We start with a 73-residue minibinder set against a cell division protein from Thermococcaceae.

Here is the target: MGKETSIVEKLELVIPGFHGYKKKELIREDDRLVRGKVADTLALARREMERALQRCAMVGCAQMVAIDNLRKKLMALESRVRHAEAGYRGYFDRVKFKEEELNRLLEYDAKMIELAEEILNEVKALNGQIANPQALGMAVLNLDDKLINFEEVLGKRMSFAAGE

And here is the starting design: STKVERLQARVDDLEEIIEIILYFIDMNDKNPGGEGAAENLAILKKNLKKQIAIYDRVKAQFDKAQAEEAAAQ

Here is the predicted structure of the unmutated complex.
């Protein structure tokens, strides 16, 4: 039982109906399921970010512009994940997949799921710190770092799926 | 100059702050909630007045700095 089998089991726990890219006729559906889970997690983070911005507007917090800019970045990433299929150029319509290709997809998917959850948790932490300028400043920097990391992984997955 | 650049950045930030506050005032007006909606609106309007006053002062400083730089050239 290899590393890839462990990744598949982990993803099956959090993505109902995920087939692990094991069936050629369901590979495109597996892609949609992963992206749906990731985008839904980012949507939760976006809603929490909107609540944080509202609280900031009420009290006049020190990071209001930075929070709004991060909210916009998060919205853009959510949209890119949901609409990523448009950039695939038929990659998932092909029927020949090497084991290495499927293992790379699994690794990207696991990382995106992990980073999306970390983003949600960091936004919740940021919302809890609106009245604490020092902690809020750190939360803004931490969230920005996680958005950058997520964008890198998403970009690599999209390039891979576009025929790199 | 760095003075004009710093004042421009402050003006840009204040304009965005005012826009964010106005957005939540508009949302509050369109979706009046239960108890507390009037209090929230009053708090937002008070902060808006504060930020507009700061904006007016900083904008005047920026306009003056910009005019002085233009005259020196």
């Amino acid at each position: 039982m290899g590393k890839e089998t462990s990744i598949v089991e982990k993803l099956e726990l959090v993505i109902p109906g995920f087939h692990g890219y094991k069936k050629k006729e369901l590979i495109r559906e597996d892609d949609r399921l992963v992206r749906g889970k990731v985008a839904d997690t980012l949507a939760l983070a976006r809603r929490e970010m909107e609540r944080a911005l509202q609280r900031c507007a009420m009290v006049g917090c020190a990071q209001m512009v930075a929070i709004d800019n991060l909210r916009k970045k998060l919205m853009a990433l959510e949209s890119r994940v949901r609409h990523a299929e448009a950039g695939y150029r038929g990659y998932f319509d092909r029927v020949k997949f090497k084991e290495e290709e499927l293992n790379r997809l699994l690794e990207y998917d696991a990382k995106m799921i992990e980073l999306a959850e970390e983003i949600l948790n960091e936004v919740k932490a940021l919302n809890g710190q609106i009245a604490n300028p020092q902690a809020l400043g750190m939360a803004v920097l931490n969230l920005d770092d996680k958005l950058i990391n997520f964008e890198e992984v998403l970009g690599k997955r999209m390039s891979f799926a576009a025929g790199e | 100059s760095t003075k004009v650049e710093r004042l421009q950045a402050r003006v840009d930030d204040l304009e965005e702050i005012i826009e964010i506050i106005l957005y939540f005032i508009d949302m509050n007006d369109k979706n009046p909630g239960g108890e507390g909606a009037a209090e929230n609106l009053a708090i937002l309007k008070k902060n808006l007045k504060k930020q507009i006053a700061i904006y007016d002062r900083v904008k005047a400083q920026f306009d003056k700095a910009q005019a002085e730089e233009a005259a020196a050239q």

Two binder helices lie against a helical patch of the target. On helix 1, Asp13, Glu16 and Ile17 gather around the target's Val65, while Ile20 and Phe24 meet its Leu53. On helix 2, Asn40, Ile43 and Leu44 surround the target's Met58, and Asn47 hydrogen-bonds to the target backbone.

Every structure and binding effect here comes from assessing computed models, and none is measured. Each round alters the best design so far, which we call the incumbent.

## Round 1: I21M

Ile21, on helix 1, only grazes the target's Ala57. There is reason to expect that I21M makes binding stronger, so it becomes the incumbent. Methionine brushes both Ala57 and Met64 on the target, while the binder's Phe24 loses its Ala57 contact. Longer reach may help, though such light contacts hardly explain the gain.

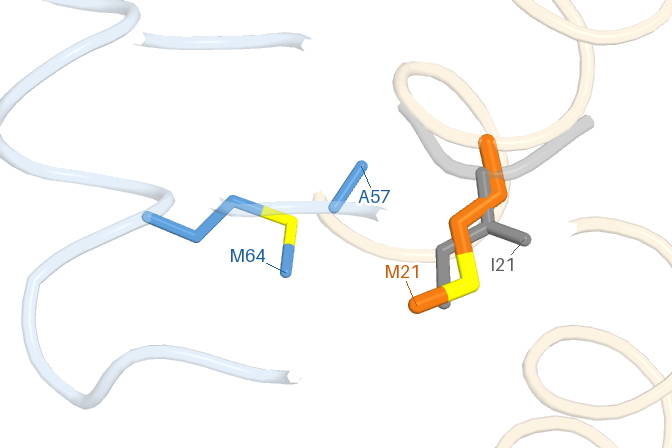
I21M beside target Ala57 and Met64, with the old side chain gray, the new one orange and target residues blue. Dashes in these pictures mark polar contacts in a single prediction; some don't hold up in repeat predictions, and the text doesn't count them.

## Round 2: F24W+N40V

Phe24 rests against the target's Leu53 and Gln54, and Asn40 against its Met58. Assuming the binder acquires F24W+N40V, the complex is predicted to be far less stable. The variant has no reliable placement, and we cannot apportion blame between the changes.

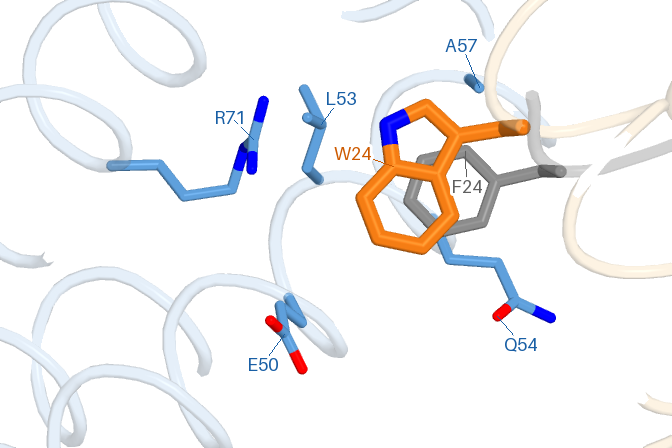
F24W with target Glu50, Leu53, Gln54, Ala57 and Arg71.

## Round 3: N40I+N47L

Asn40 touches the target's Met58, and in the incumbent Asn47 hydrogen-bonds to the backbone of both Ala57 and Met58. The modelled interface after N40I+N47L is plausibly far less stable. No dependable pose emerges. Leucine's side chain cannot make those hydrogen bonds, which may be part of the cost.

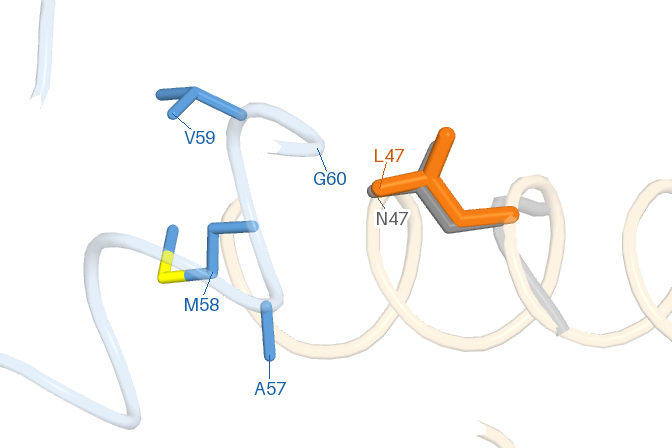
N47L laid onto the earlier design's pose, with target Ala57, Met58, Val59 and Gly60.

## Round 4: I43M

Ile43, on helix 2, leans on the target's Met58. There is reason to expect that I43M weakens binding. Methionine keeps that contact, so the cause is unclear; perhaps a branched, less flexible side chain fits more snugly.

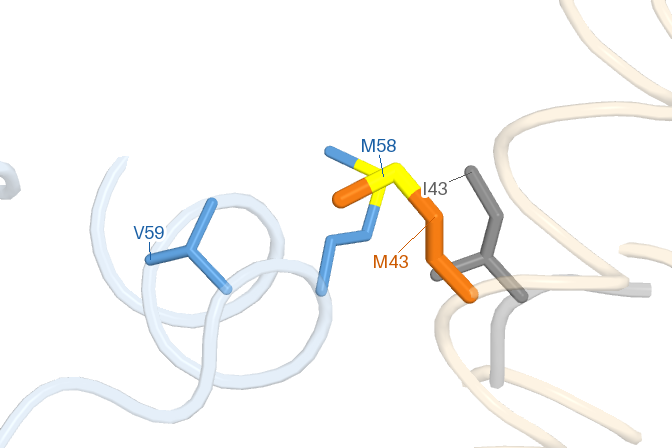
I43M near target Met58 and Val59.

## Round 5: I20G

Ile20 nestles among the target's Leu53, Met64 and Asp68. With I20G, the complex is predicted to be much less stable, and the binder cannot be placed with confidence. Glycine probably leaves a hole in the hydrophobic packing, and may loosen helix 1 too.

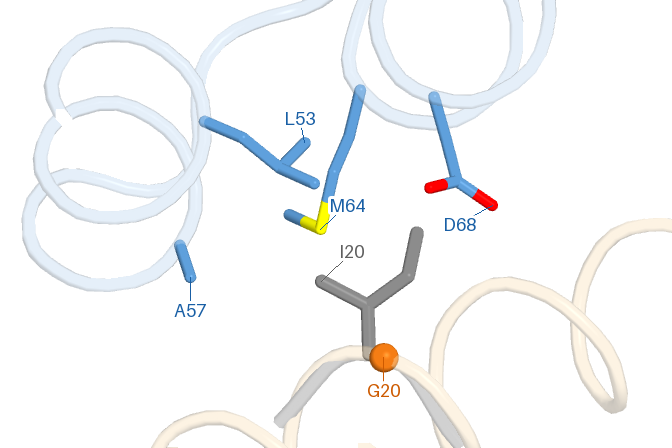
I20G laid onto the earlier design's pose, with target Leu53, Ala57, Met64 and Asp68.

## Round 6: N40F

Now Asn40, which lies against the target's Met58, changes alone. The computed interface after N40F is plausibly far less stable. We have no trustworthy pose to inspect, but all three hydrophobic replacements occur in poor variants, suggesting that a small polar residue suits this spot.

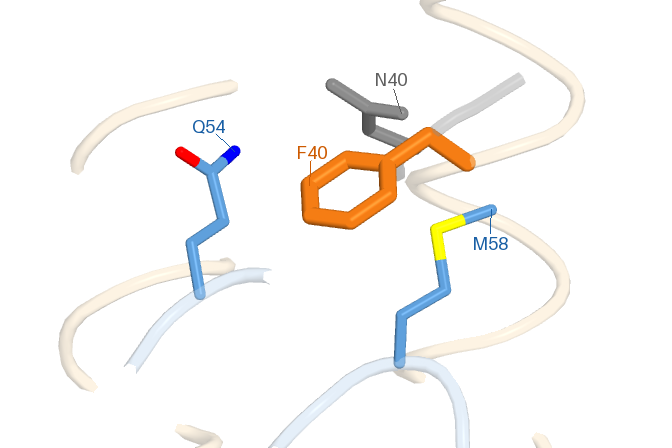
N40F beside target Gln54 and Met58.

## Round 7: I43K

This change puts a charge where Ile43 meets the target's Met58. We can expect I43K to make binding weaker. Lysine only skims Met58, and its flexible, charged chain is probably a poorer partner for that greasy residue.

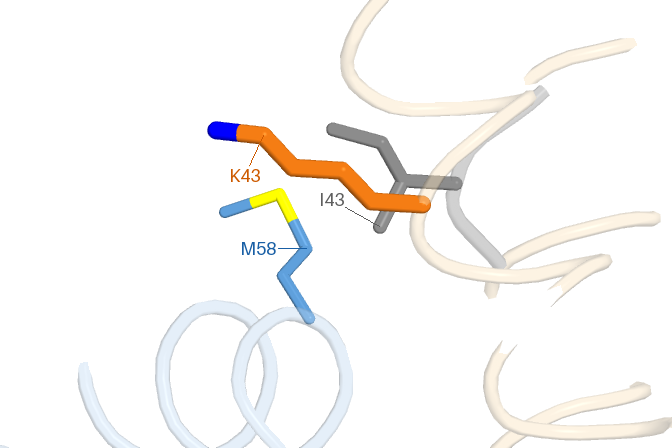
I43K with target Met58.

## Round 8: E16S

Back on helix 1, Glu16 touches the target's Val65 and forms a salt bridge with its Lys72, but sits near the like charge of its Asp68. Given E16S, the complex is predicted to be about as stable as before, and the incumbent stays. Serine still touches Val65, though the binder's Asp13 no longer does. Relief from repulsion may roughly offset the lost salt bridge and packing.

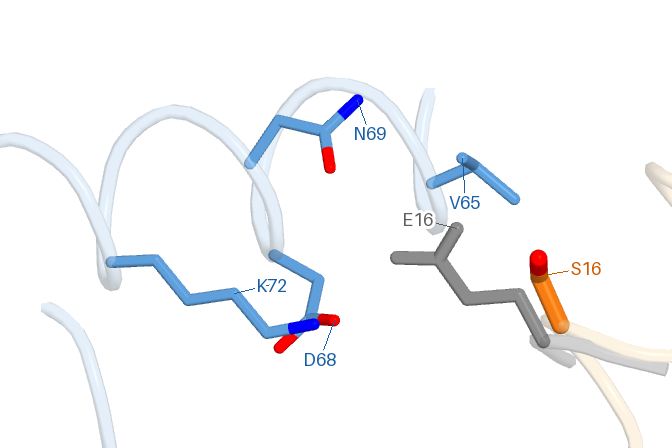
E16S among target Val65, Asp68, Asn69 and Lys72.

## Round 9: E16Q

The same glutamate, beside the target's Val65, Asp68 and Lys72, now becomes an amide. The modelled interface after E16Q is plausibly more stable, and we carry the change forward with I21M. Glutamine gives up the salt bridge, keeps Val65 and hydrogen-bonds to the target's Asp68 and Asn69. The binder's Met21 also settles against target Met64. Like serine, glutamine removes the repulsion, but its length probably lets it reach polar partners that serine cannot.

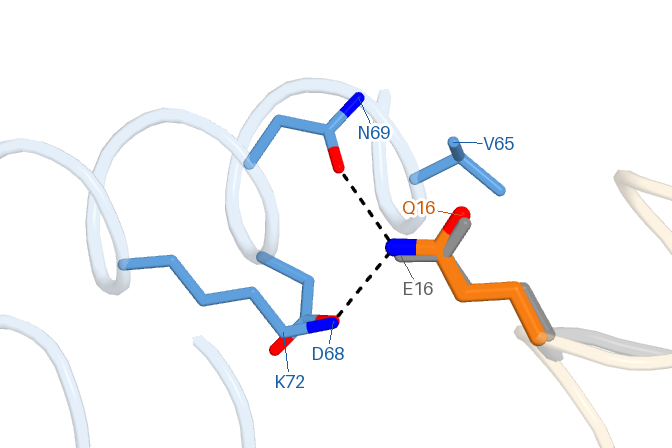
E16Q among target Val65, Asp68, Asn69 and Lys72.

## Round 10: I43M

In the new incumbent, Ile43 still rests on the target's Met58. There is again reason to expect weaker binding from I43M. The contact persists, so the difference may lie in shape.

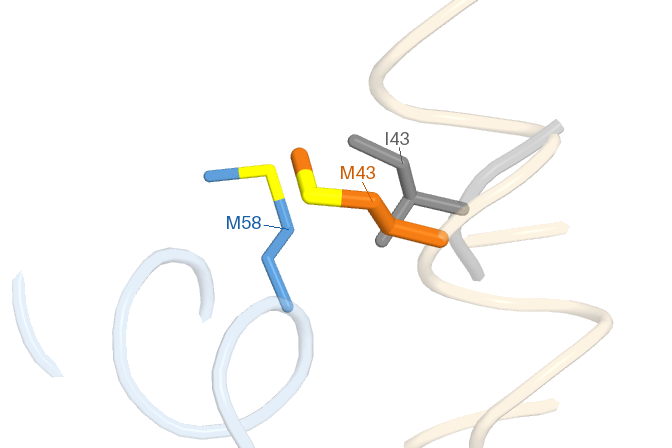
I43M beside target Met58.

## Round 11: F24W

Phe24, against the target's Leu53 and Gln54, now changes by itself. Assuming the binder acquires F24W, the predicted complex is far less stable. Tryptophan keeps Gln54 but loses Leu53, suggesting that the larger ring cannot sit where phenylalanine does. This change alone could account for round 2.

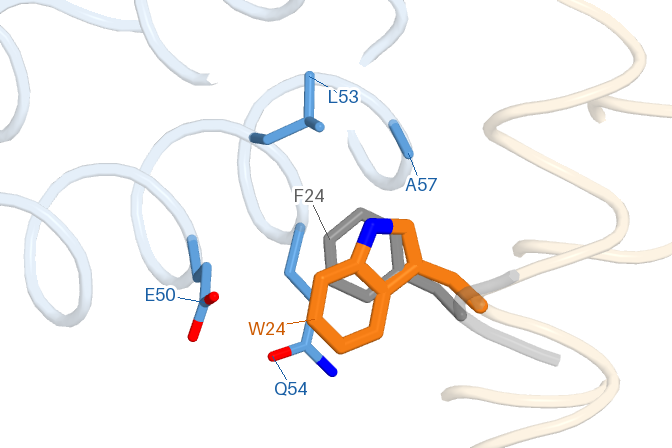
F24W with target Glu50, Leu53, Gln54 and Ala57.

## Round 12: D13M+F24R

Asp13 touches the target's Val65, while Phe24 covers its Leu53 and Gln54. The computed interface after D13M+F24R is plausibly much less stable. No convincing pose is found. Losing the phenyl ring is a reasonable suspect, but we cannot separate the two changes.

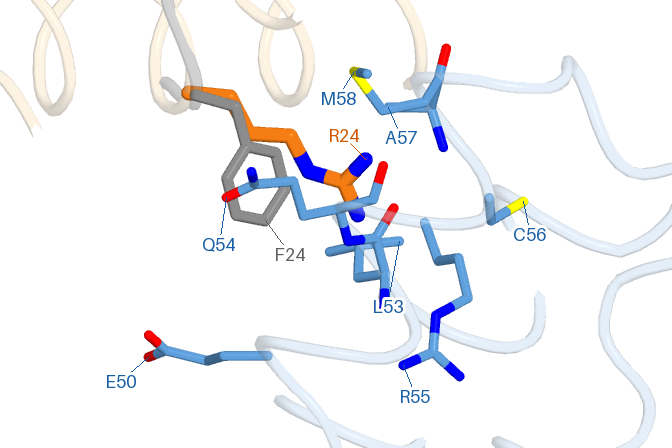
F24R laid onto the earlier design's pose, with target Glu50 and Leu53 through Met58.

## Round 13: M27K+D56M

Neither Met27 on helix 1 nor Asp56 on helix 2 has a lasting contact with the target. There is reason to expect that M27K+D56M strengthens binding, and both changes join the incumbent. Lys27 forms a salt bridge with the target's Glu50, while Met56 finds no steady partner there. The charge pair is the visible explanation, although neither change is tested alone.

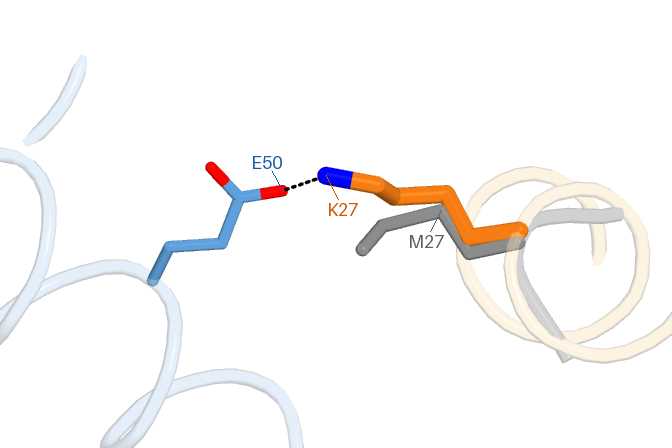
M27K with target Glu50.

## Round 14: Y23K+K27R

Tyr23 lies against the target's Glu50 and hydrogen-bonds to it, and Lys27 pairs with its charge. With Y23K+K27R, the complex is predicted to be less stable. Lys23 ends up near the target's positive Arg71, and Arg27 makes no consistent contact. Letting go of Glu50 and adding repulsion probably both contribute.

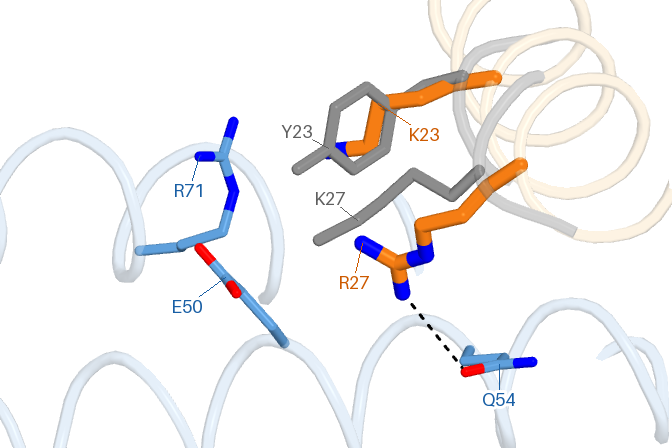
Y23K+K27R with target Glu50, Gln54 and Arg71.

## Round 15: I43M

We return to Ile43 and its contact with the target's Met58, now with Lys27 and Met56 in the binder. The modelled interface after I43M is plausibly less stable. Methionine again touches Met58, yet loses in a third background, which suggests a consistent preference for isoleucine's shape.

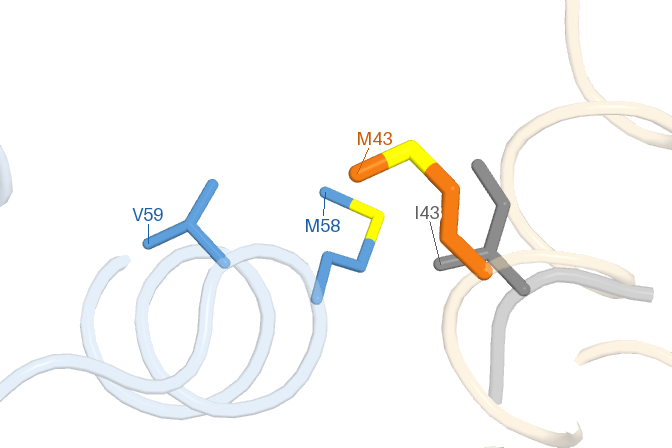
I43M near target Met58 and Val59.

## Round 16: I43K+N47S

Ile43 presses on the target's Met58, and Asn47 bonds to the backbone of its Ala57 and Met58. We can expect I43K+N47S to make binding far weaker. Lysine still contacts Met58, and serine keeps the bond to Met58 but not to Ala57. The drop exceeds that of I43K alone in an earlier incumbent, so shortening Asn47 probably adds to the cost.

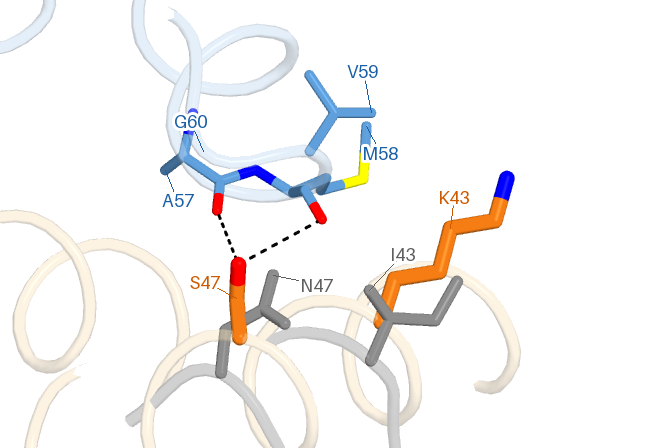
I43K+N47S with target Ala57, Met58, Val59 and Gly60.

## Round 17: N28I

Asn28, on helix 1, just brushes the target's Gln54. Assuming the binder acquires N28I, the predicted complex is about as stable as before, so the incumbent stays. Isoleucine's contact is equally faint, and the position is probably too peripheral to matter much.

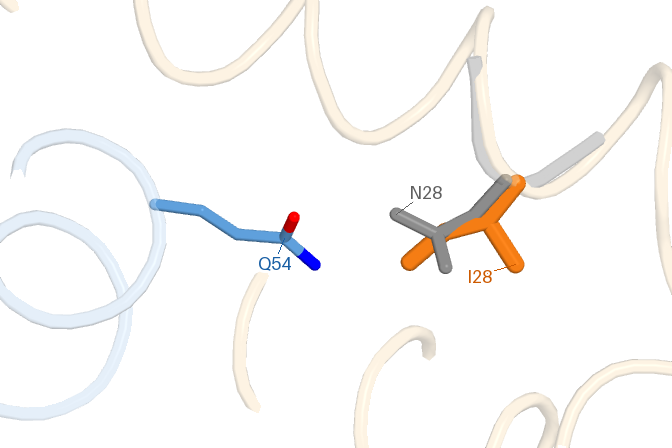
N28I beside target Gln54.

## What the predictions favor

The best design carries E16Q+I21M+M27K+D56M and is predicted to bind far better than the start, with a confidently modelled interface.

Here is its sequence: STKVERLQARVDDLEQIIEIMLYFIDKNDKNPGGEGAAENLAILKKNLKKQIAIYMRVKAQFDKAQAEEAAAQ

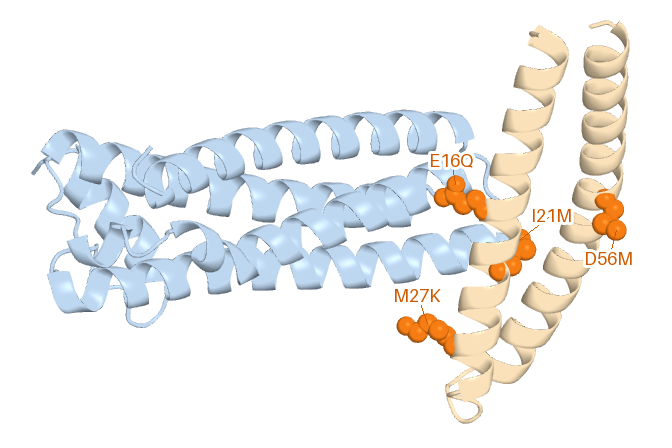
The whole final complex, with the target pale blue, the binder pale orange and side chains that differ from the start as orange spheres.

So what does this target want? On helix 1, the predictions favor a hydrophobic strip of Ile17, Ile20, Met21 and Phe24 over the target's Leu53, Met64 and Val65. Polar residues flank it: neutral Gln16 reaches the target's Asp68 and Asn69, while Tyr23 and Lys27 engage its Glu50. On helix 2, they favor small, polar Asn40 and branched Ile43 alongside Leu44 around the target's Met58, with Asn47 bonding to the target backbone.

They argue against stripping the side chain from binder position 20, enlarging the ring at 24, putting a bulky hydrophobe at 40, or using a long, flexible chain at 43. Less certainly, because the evidence comes from paired changes, they also argue against giving up the Glu50 contacts or the backbone bonds of Asn47.